Target, a flavin reductase from Micromonospora (possibly a single domain of it): MSTHGPVLPIWSCDGCGAPWPCATRRRELQAEFVDAPMSLALYMGSQFVRAAEDLTRAPAGTLHRRFLGWLR

Starting antibody Fv, with each chain numbered sequentially: VH: QVQLQQSGAELVKPGASVKLSCKASGYSFTSYLIYWVKQRPGQGLEWIGEINPKNDETNFNEKFKSKATLTVDKSSSTAYMQLSSLTSEDSAVYYCTRPQGLDYWGQGTLVTVSA VL: DIQMTQSPASLSVSVGETVTITCRASENIDDDLAWYQQKQGKSPQLLVYAADLLMDGVPSRFSGSGSGTQYSLKINSLQSEDFGSYYCQHIDDSSKTFGGGTKLEIK

Here is the predicted structure of the unmutated complex.
């Protein structure tokens, strides 16, 4: 139960209003998946696909960067 | 259908307090934050603070921590901002907005502080 | 706390021109930036979220861009209804700072 989950369909953060995933959520996810980077990538990839269905005006490359670009 | 209806204009004296209201309708009130924003005449926007109606947690711009108190009444889907120790610097239009929906602002409440 | 520096403060232009408004953050804000339009006597309206997500109903002549500390709002082929004030805002888990605003006026 993260207080920093996405508010659909706009994908803003429930806990802070920033674009999801916010800085807090990114830190939570990195900690949860510290030994499982491929699992985090799969989870975020599934979220990216869901977000692409909602955010039809978002440039695809930018949406990809937002959801997956921070996973390094 | 989503609306944020704000209370009417206030004319108040220096040193007094005022409590502004923002009634939400057309959505699940506890699912979204409410922000409060100040705009002095002819000036820019300033974020005052926010409240999470789900758990009453607040976060403030440091500038406004001692000026503003934010509360909600879940049963009436209404957010409140109390401004204390009013001075002429507090004369402004105050907006409530639902940032997680990103499309919805109240119409604003004018507060005029005049001796 | 993050400072948002918006420029220019005002701009006088003609219909049909292209306008660029900039917003600089005091540190990297990771595209956590919104742009608002406010017409005289009205509430602000969100144009762009997450630096470059154009909101539903906003004409495609508007675009947001930038990364890191430098962000821009561009208005191509300006229309008469585009005059008003524009604000950037940093929105993250701890900061919701607005820029100082840009007043866009008819020349």
């Amino acid at each position: 139960m993260s207080t920093h989950g996405p508010v659909l369909p706009i994908w803003s953060c429930d806990g802070c209003g920033a674009p999801w995933p916010c800085a807090t959520r990114r830190r939570e996810l990195q900690a949860e998946f510290v030994d499982a980077p491929m699992s985090l990538a799969l989870y975020m990839g599934s979220q990216f696909v869901r977000a692409a269905e909602d955010l039809t005006r978002a440039p695809a490359g930018t949406l990809h960067r937002r959801f997956l670009g921070w996973l390094r | 259908q989503v609306q944020l209806q704000q209370s009417g204009a206030e004319l108040v004296k220096p040193g007094a307090s005022v409590k502004l209201s923002c009634k939400a309708s057309g959505y699940s009130f506890t699912s979204y934050l409410i922000y409060w924003v100040k705009q002095r005449p002819g000036q820019g926007l300033e974020w005052i603070g926010e409240i999470n109606p789900k758990n009453d947690e607040t976060n403030f711009n440091e500038k406004f921590k001692s000026k503003a108190t934010l509360t909600v009444d879940k049963s009436s889907s209404t957010a409140y901002m109390q401004l204390s120790s009013l001075t002429s610097e507090d004369s402004a239009v105050y907006y409530c907005t639902r940032p997680q929906g990103l499309d919805y602002w109240g119409q604003g409440t004018l507060v005029t502080v005049s001796a | 706390d993050i400072q948002m520096t918006q420029s220019p403060a005002s701009l006088s232009v003609s219909v049909g021109e292209t306008v660029t408004i900039t917003c600089r953050a005091s540190e990297n804000i990771d595209d956590d930036l919104a742009w608002y339009q406010q017409k005289q006597g009205k509430s602000p309206q969100l144009l762009v979220y997450a630096a470059d997500l154009l909101m539903d109903g906003v004409p495609s002549r508007f675009s947001g861009s930038g990364s890191g500390t430098q962000y821009s709002l561009k208005i191509n082929s300006l229309q008469s209804e585009d005059f008003g004030s524009y604000y950037c805002q940093h929105i993250d888990d701890s900061s919701k700072t607005f820029g100082g605003g840009t007043k866009l006026e008819i020349k």

The site centers on the target stretch from I10 to P19, flanked by helical T24, R26 and R27 and by the segment from L55 to R66. The heavy chain meets mainly I10 to C16, while the light chain spans both flanks. All structures and binding effects described here are computed, and none is measured.

## Step 1: Light-chain 96

Light-chain K96→R is predicted to destabilize the complex severely. In CDR-L3, lysine hydrogen-bonds to the backbone of target C16, whereas the arginine variant cannot be placed reliably. The charge is conserved, so the broader guanidinium group may be the difficulty.

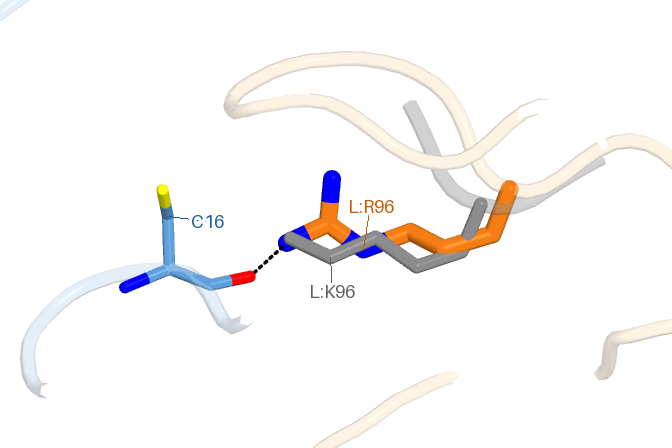
Light-chain K96→R beside target C16, with the old side chain gray, the new one orange and target residues blue. Dashes in these pictures mark polar contacts in a single prediction; the text follows the consensus of the predictions, so the two can differ.

## Step 2: Light-chain 91

Light-chain I91→N is expected to reduce affinity sharply. Isoleucine rests against target A18, and asparagine leaves the binding mode uncertain. A polar amide is probably a poor partner for alanine's methyl group.

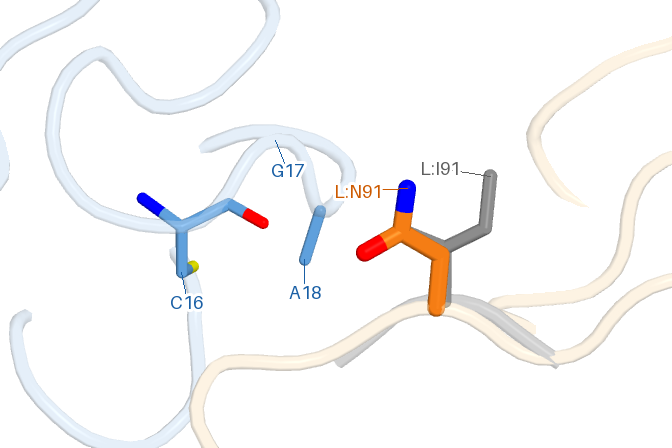
Light-chain I91→N, overlaid on the earlier pose, with target C16, G17 and A18.

## Step 3: Light-chain 53

Light-chain L53→P is far inferior by the score. This CDR-L2 leucine lies against target L55 and A58, and no dependable arrangement emerges without it. Proline may both shorten the hydrophobic reach and distort the loop.

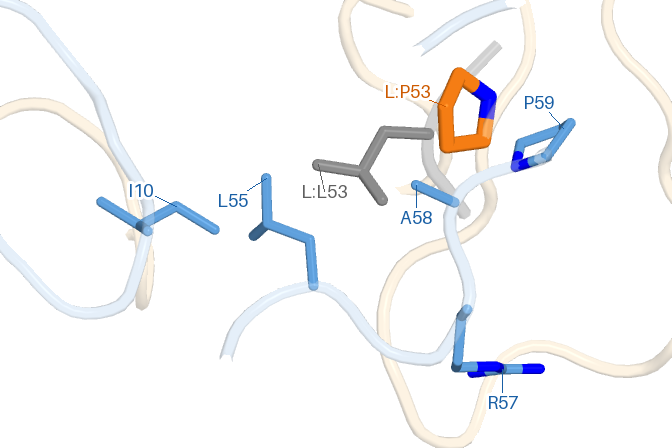
Light-chain L53→P, overlaid on the earlier pose, near target L55 and A58.

## Step 4: Light-chain 50

With light-chain A50→Q, affinity is expected to fall steeply. Alanine sits against target P19, while the variant has no convincing docked position. The longer side chain may be hard to accommodate among its present neighbors.

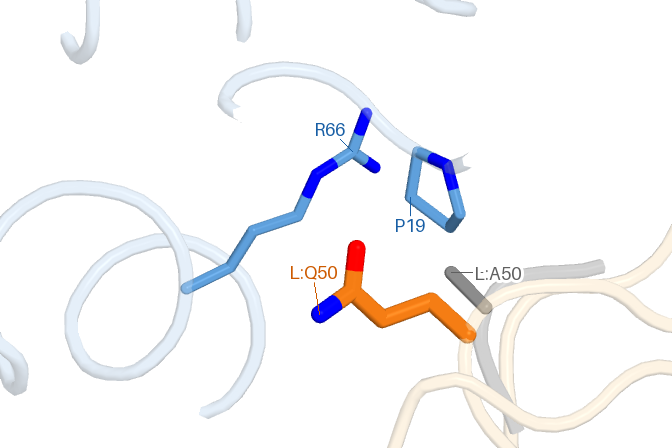
Light-chain A50→Q with target P19 and R66.

## Step 5: Swaps in four loops

Heavy-chain L33→I and L102→T, with light-chain D31→L and D92→E, are predicted to destabilize the complex greatly. The leucines touch target C16 and I10, respectively, and D31 forms a salt bridge with target R65. D92 only grazes the target. Altered packing or lost charge pairing could matter, but the variant's placement is too uncertain to tell.

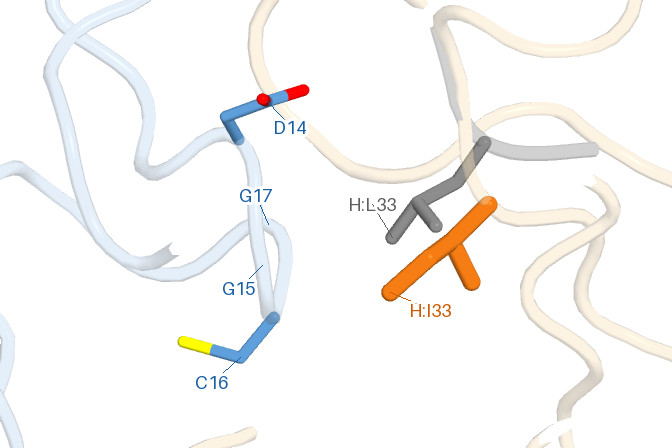
Heavy-chain L33→I beside target D14 to G17.

## Step 6: Light-chain 96

Light-chain K96→V is expected to reduce affinity greatly. Valine's side chain cannot supply the hydrogen bond to target C16, and the docking becomes unreliable. Taken with the arginine result, this suggests that both donor chemistry and shape matter.

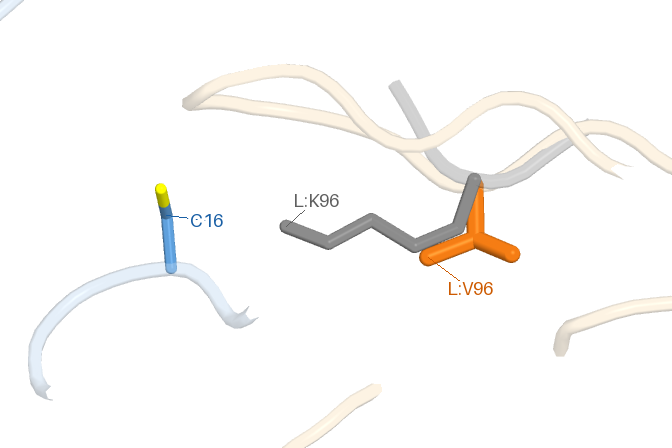
Light-chain K96→V, overlaid on the earlier pose, with target C16.

## Step 7: Heavy-chain 54 and light-chain 92

Heavy-chain K54→L with light-chain D92→Q proves much inferior by the score. K54 brushes target D14, and D92 brushes target C16 and A18. Such faint contacts do not explain why the variant lacks a credible binding mode.

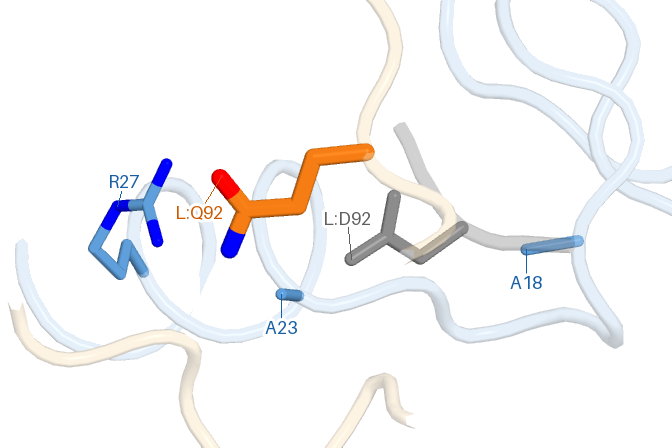
Light-chain D92→Q with target A18, A23 and R27.

## Step 8: Light-chain 49

Light-chain Y49→F is expected to enhance affinity and becomes the current lead. The framework ring stays against target S12 and P19 but loses its hydrogen bonds to the target backbone at G17 and A18. Heavy-chain L33 gains contact with target G15, and light-chain L53 with target I10. The hydroxyl's bonds may not repay the cost of removing it from water.

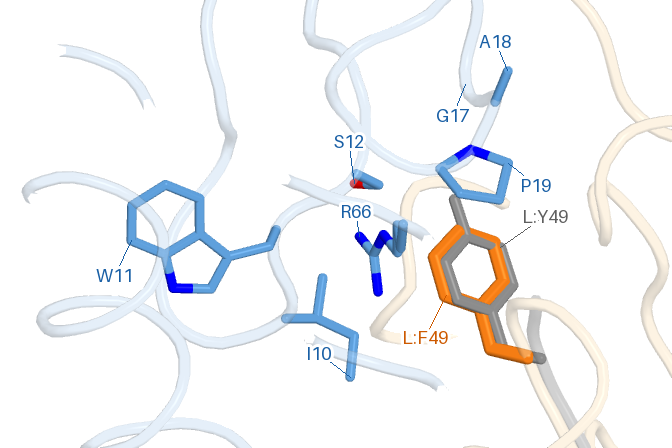
Light-chain Y49→F among target S12, G17, A18 and P19.

## Step 9: Light-chain 32 and 92

Together, light-chain D32→G and D92→G are predicted to stabilize the complex, and both are kept. Position 32 largely gives up its contact with target P19, while 92 remains marginal. Removing carboxylates near nonpolar surface may help, though neither swap is tested alone.

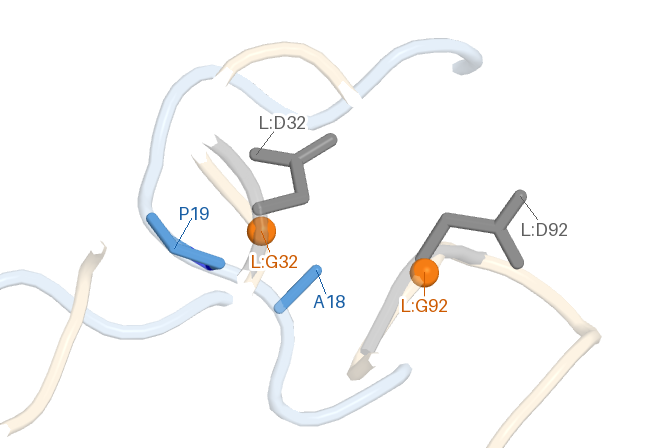
Light-chain D32→G and D92→G with target A18 and P19.

## Step 10: Heavy-chain 35 and the CDR-L2 region

Heavy-chain Y35→L with light-chain F49→D, L54→N and D56→R is inferior to the current lead by the score. Position 35 loses its hydrogen bond to target C16, and 49 loses contact with target I10, S12 and P19. N54 trades packing against target R57 for a backbone hydrogen bond, while R56 brings positive charge near that arginine. Lost ring packing and repulsion are both plausible costs.

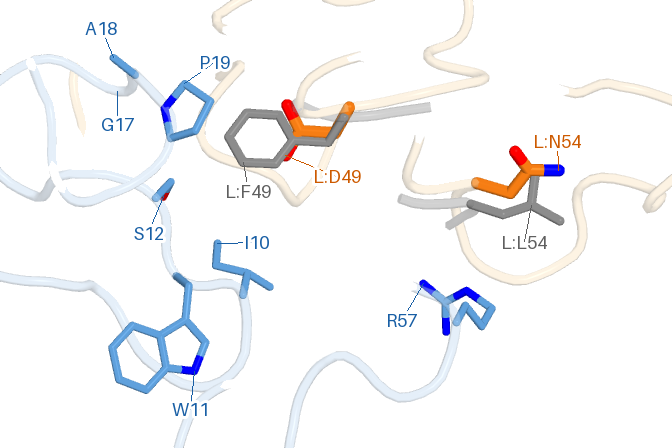
Light-chain F49→D and L54→N near target S12, P19 and R57.

## Step 11: CDR-L2 and CDR-L3

Light-chain D52→Y, D56→E, G92→P and D93→S are expected to reduce affinity heavily. S93 still touches target C16 but lacks aspartate's hydrogen bonds to target T24 and salt bridge with target R27. Y52 keeps its packing but loses a hydrogen bond to target T62. Positions 56 and 92 contribute little contact before or after. Losing the D93 network is a likely cause, though it is not isolated.

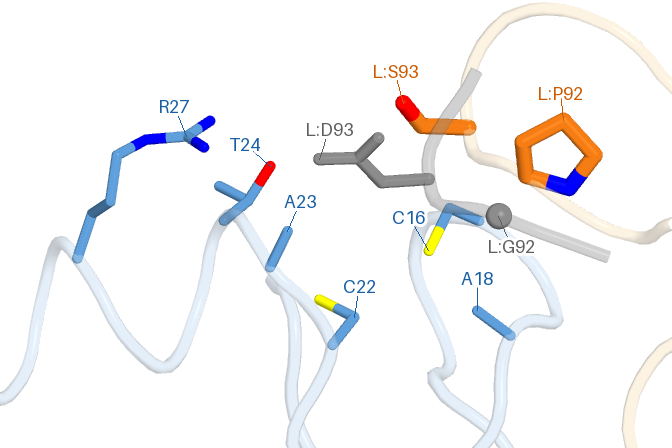
Light-chain D93→S and G92→P near target C16, T24 and R27.

## Step 12: Light-chain 96

Applied to the current lead, light-chain K96→R is predicted to destabilize the complex. Arginine here keeps the hydrogen bond to target C16. Some packing is gained elsewhere, but heavy-chain K54 loses a salt bridge with target D14, so the larger group may shift the interface.

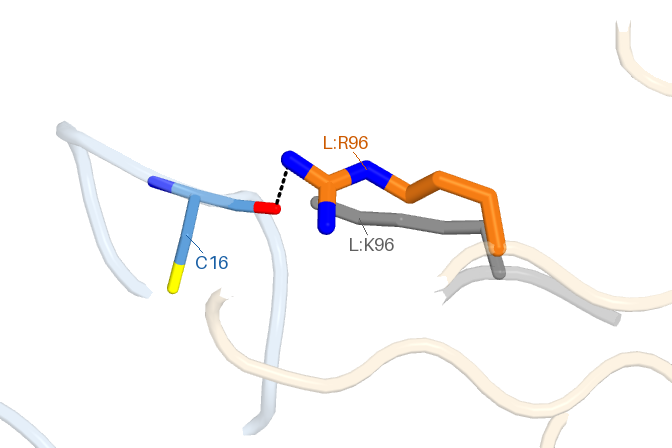
Light-chain K96→R next to target C16.

## Step 13: Light-chain 52

Light-chain D52→W is superior by the score and is carried forward. Aspartate touches target P59 and hydrogen-bonds to target T62, whereas tryptophan covers target L55, R57, A58 and P59. Light-chain L53 and L54 give up contacts there. The broad indole appears to suit this largely nonpolar patch.

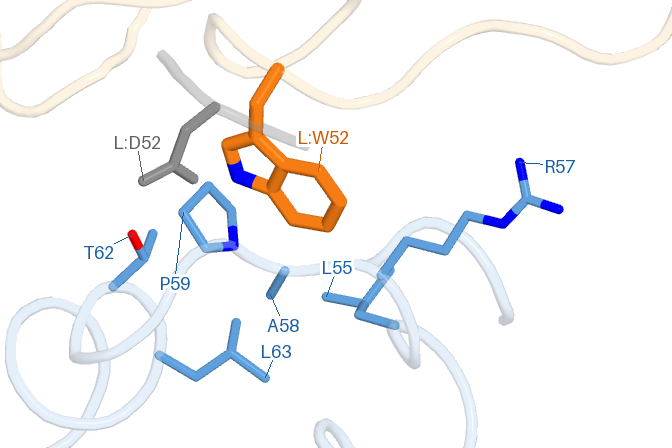
Light-chain D52→W with target L55, R57, A58, P59 and T62.

## Step 14: Heavy-chain swaps

Heavy-chain F29→S, T30→K, Y35→L and Q100→H are jointly expected to enhance affinity, and all enter the current lead. In CDR-H3, H100 keeps a hydrogen bond to the backbone of target C13 and loses one to target D14. It also touches target G17 and bonds through its own backbone to target S12. L35 forfeits the bond to target C16, and positions 29 and 30 have no lasting target contact. The histidine ring may fit well, but the credit belongs to the group.

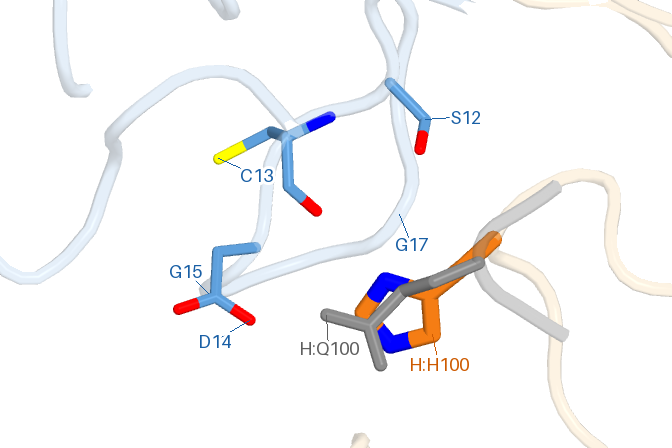
Heavy-chain Q100→H along target S12 to G17.

## Step 15: Light-chain 93 and 96

Light-chain D93→V with K96→M is predicted to destabilize the complex strongly. Valine touches target C16 and A23 but loses the polar links to target T24 and R27. Methionine no longer hydrogen-bonds to target C16. Nonpolar contact seems a poor replacement for these directed interactions.

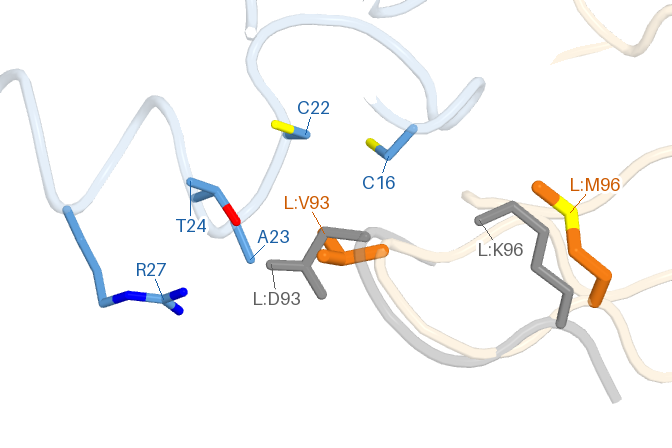
Light-chain D93→V and K96→M near target C16, A23, T24 and R27.

## Step 16: Light-chain 50

In this background, light-chain A50→Q leaves predicted affinity about unchanged and is not kept. Glutamine still touches target P19 and adds hydrogen bonds to target R66 and the backbone of target I10. Lost packing by light-chain F49 and I91 may offset them. The contrast with step 4 suggests that tolerance depends on the rest of the binder.

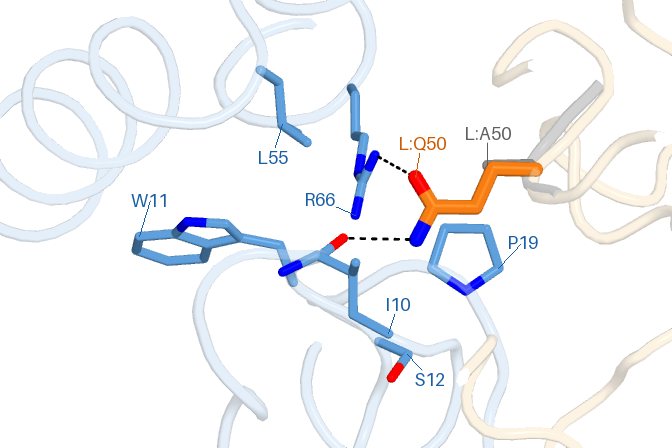
Light-chain A50→Q with target I10, P19 and R66.

## Step 17: Heavy-chain 101

Heavy-chain G101→L is roughly neutral by the score, so glycine stays. A glancing contact with target I10 becomes one with target V7. Light-chain L53 gains contact with target I10, while heavy-chain H100 loses its bond to target C13, perhaps an even trade.

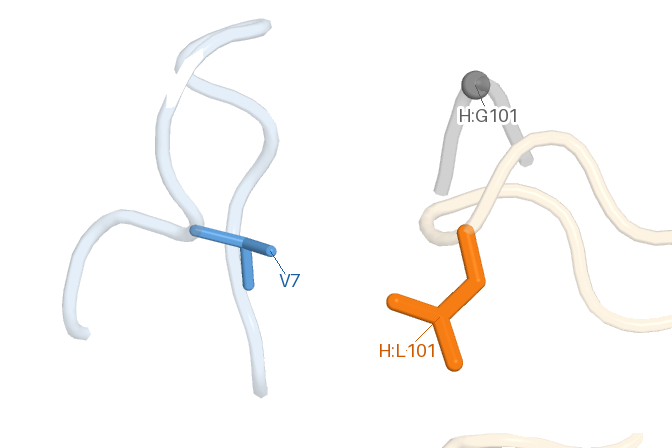
Heavy-chain G101→L near target V7, with the earlier binder overlaid on the new pose.

## Step 18: Restoring starting residues

Heavy-chain H100→Q with light-chain G32→D, F49→Y and W52→D is expected to reduce affinity, and the current lead stands. Hydrogen bonds return to target D14, G17, A18 and T62, and D32 again meets target P19. However, the tryptophan's broad coverage disappears, and light-chain I91 loses contact with target G17 and A18. As in steps 8 and 13, packing seems to outweigh these particular bonds.

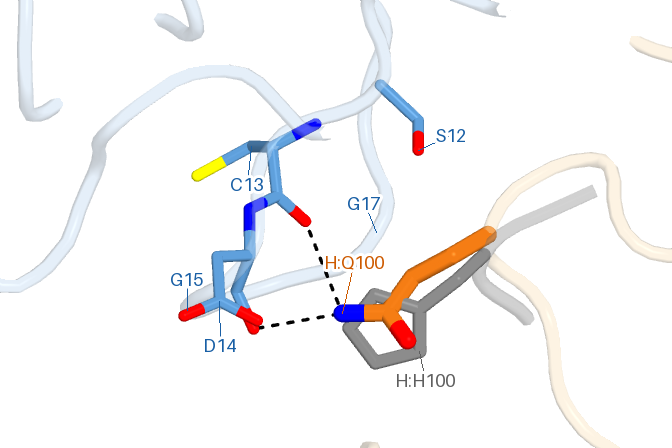
Heavy-chain H100→Q along target S12 to G17.

## What the predictions favor

The best design comes from step 14. It carries heavy-chain F29→S, T30→K, Y35→L and Q100→H with light-chain D32→G, Y49→F, D52→W and D92→G. It is far superior to the start by the score, and its interface is predicted with confidence.

Final design: VH: QVQLQQSGAELVKPGASVKLSCKASGYSSKSYLILWVKQRPGQGLEWIGEINPKNDETNFNEKFKSKATLTVDKSSSTAYMQLSSLTSEDSAVYYCTRPHGLDYWGQGTLVTVSA VL: DIQMTQSPASLSVSVGETVTITCRASENIDDGLAWYQQKQGKSPQLLVFAAWLLMDGVPSRFSGSGSGTQYSLKINSLQSEDFGSYYCQHIGDSSKTFGGGTKLEIK

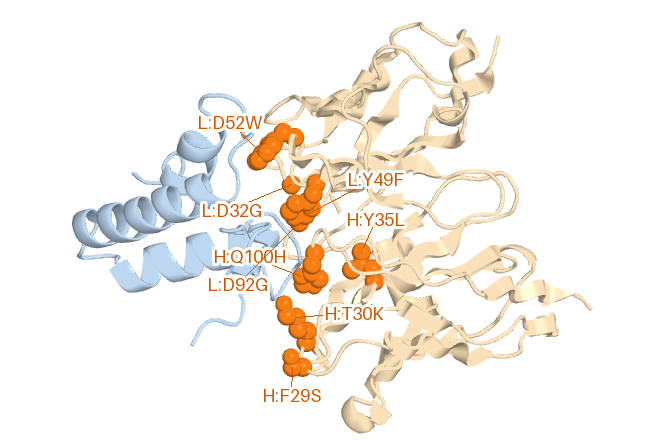
The final complex, with the target pale blue, the binder pale orange and changed side chains as orange spheres.

The predictions favor nonpolar side chains at light-chain F49 against target S12 and P19, I91 against target G17 and A18, and W52 across target L55 to T62. They also favor precise polar partners: light-chain K96 for the backbone of target C16 and, on evidence from combined swaps, D93 for target T24 and R27.

In the model, heavy-chain H100 follows the target backbone and L33 covers target C16. Salt bridges join heavy-chain K54 to target D14, and light-chain D30 and D31 to target R26 and R65, though their individual value is untested.

The predictions argue against replacing light-chain K96, even with arginine, and against proline at light-chain 53, asparagine at 91 or an uncharged residue at 93. Extra hydrogen bonds appear to bring no benefit here when they come at the cost of close packing.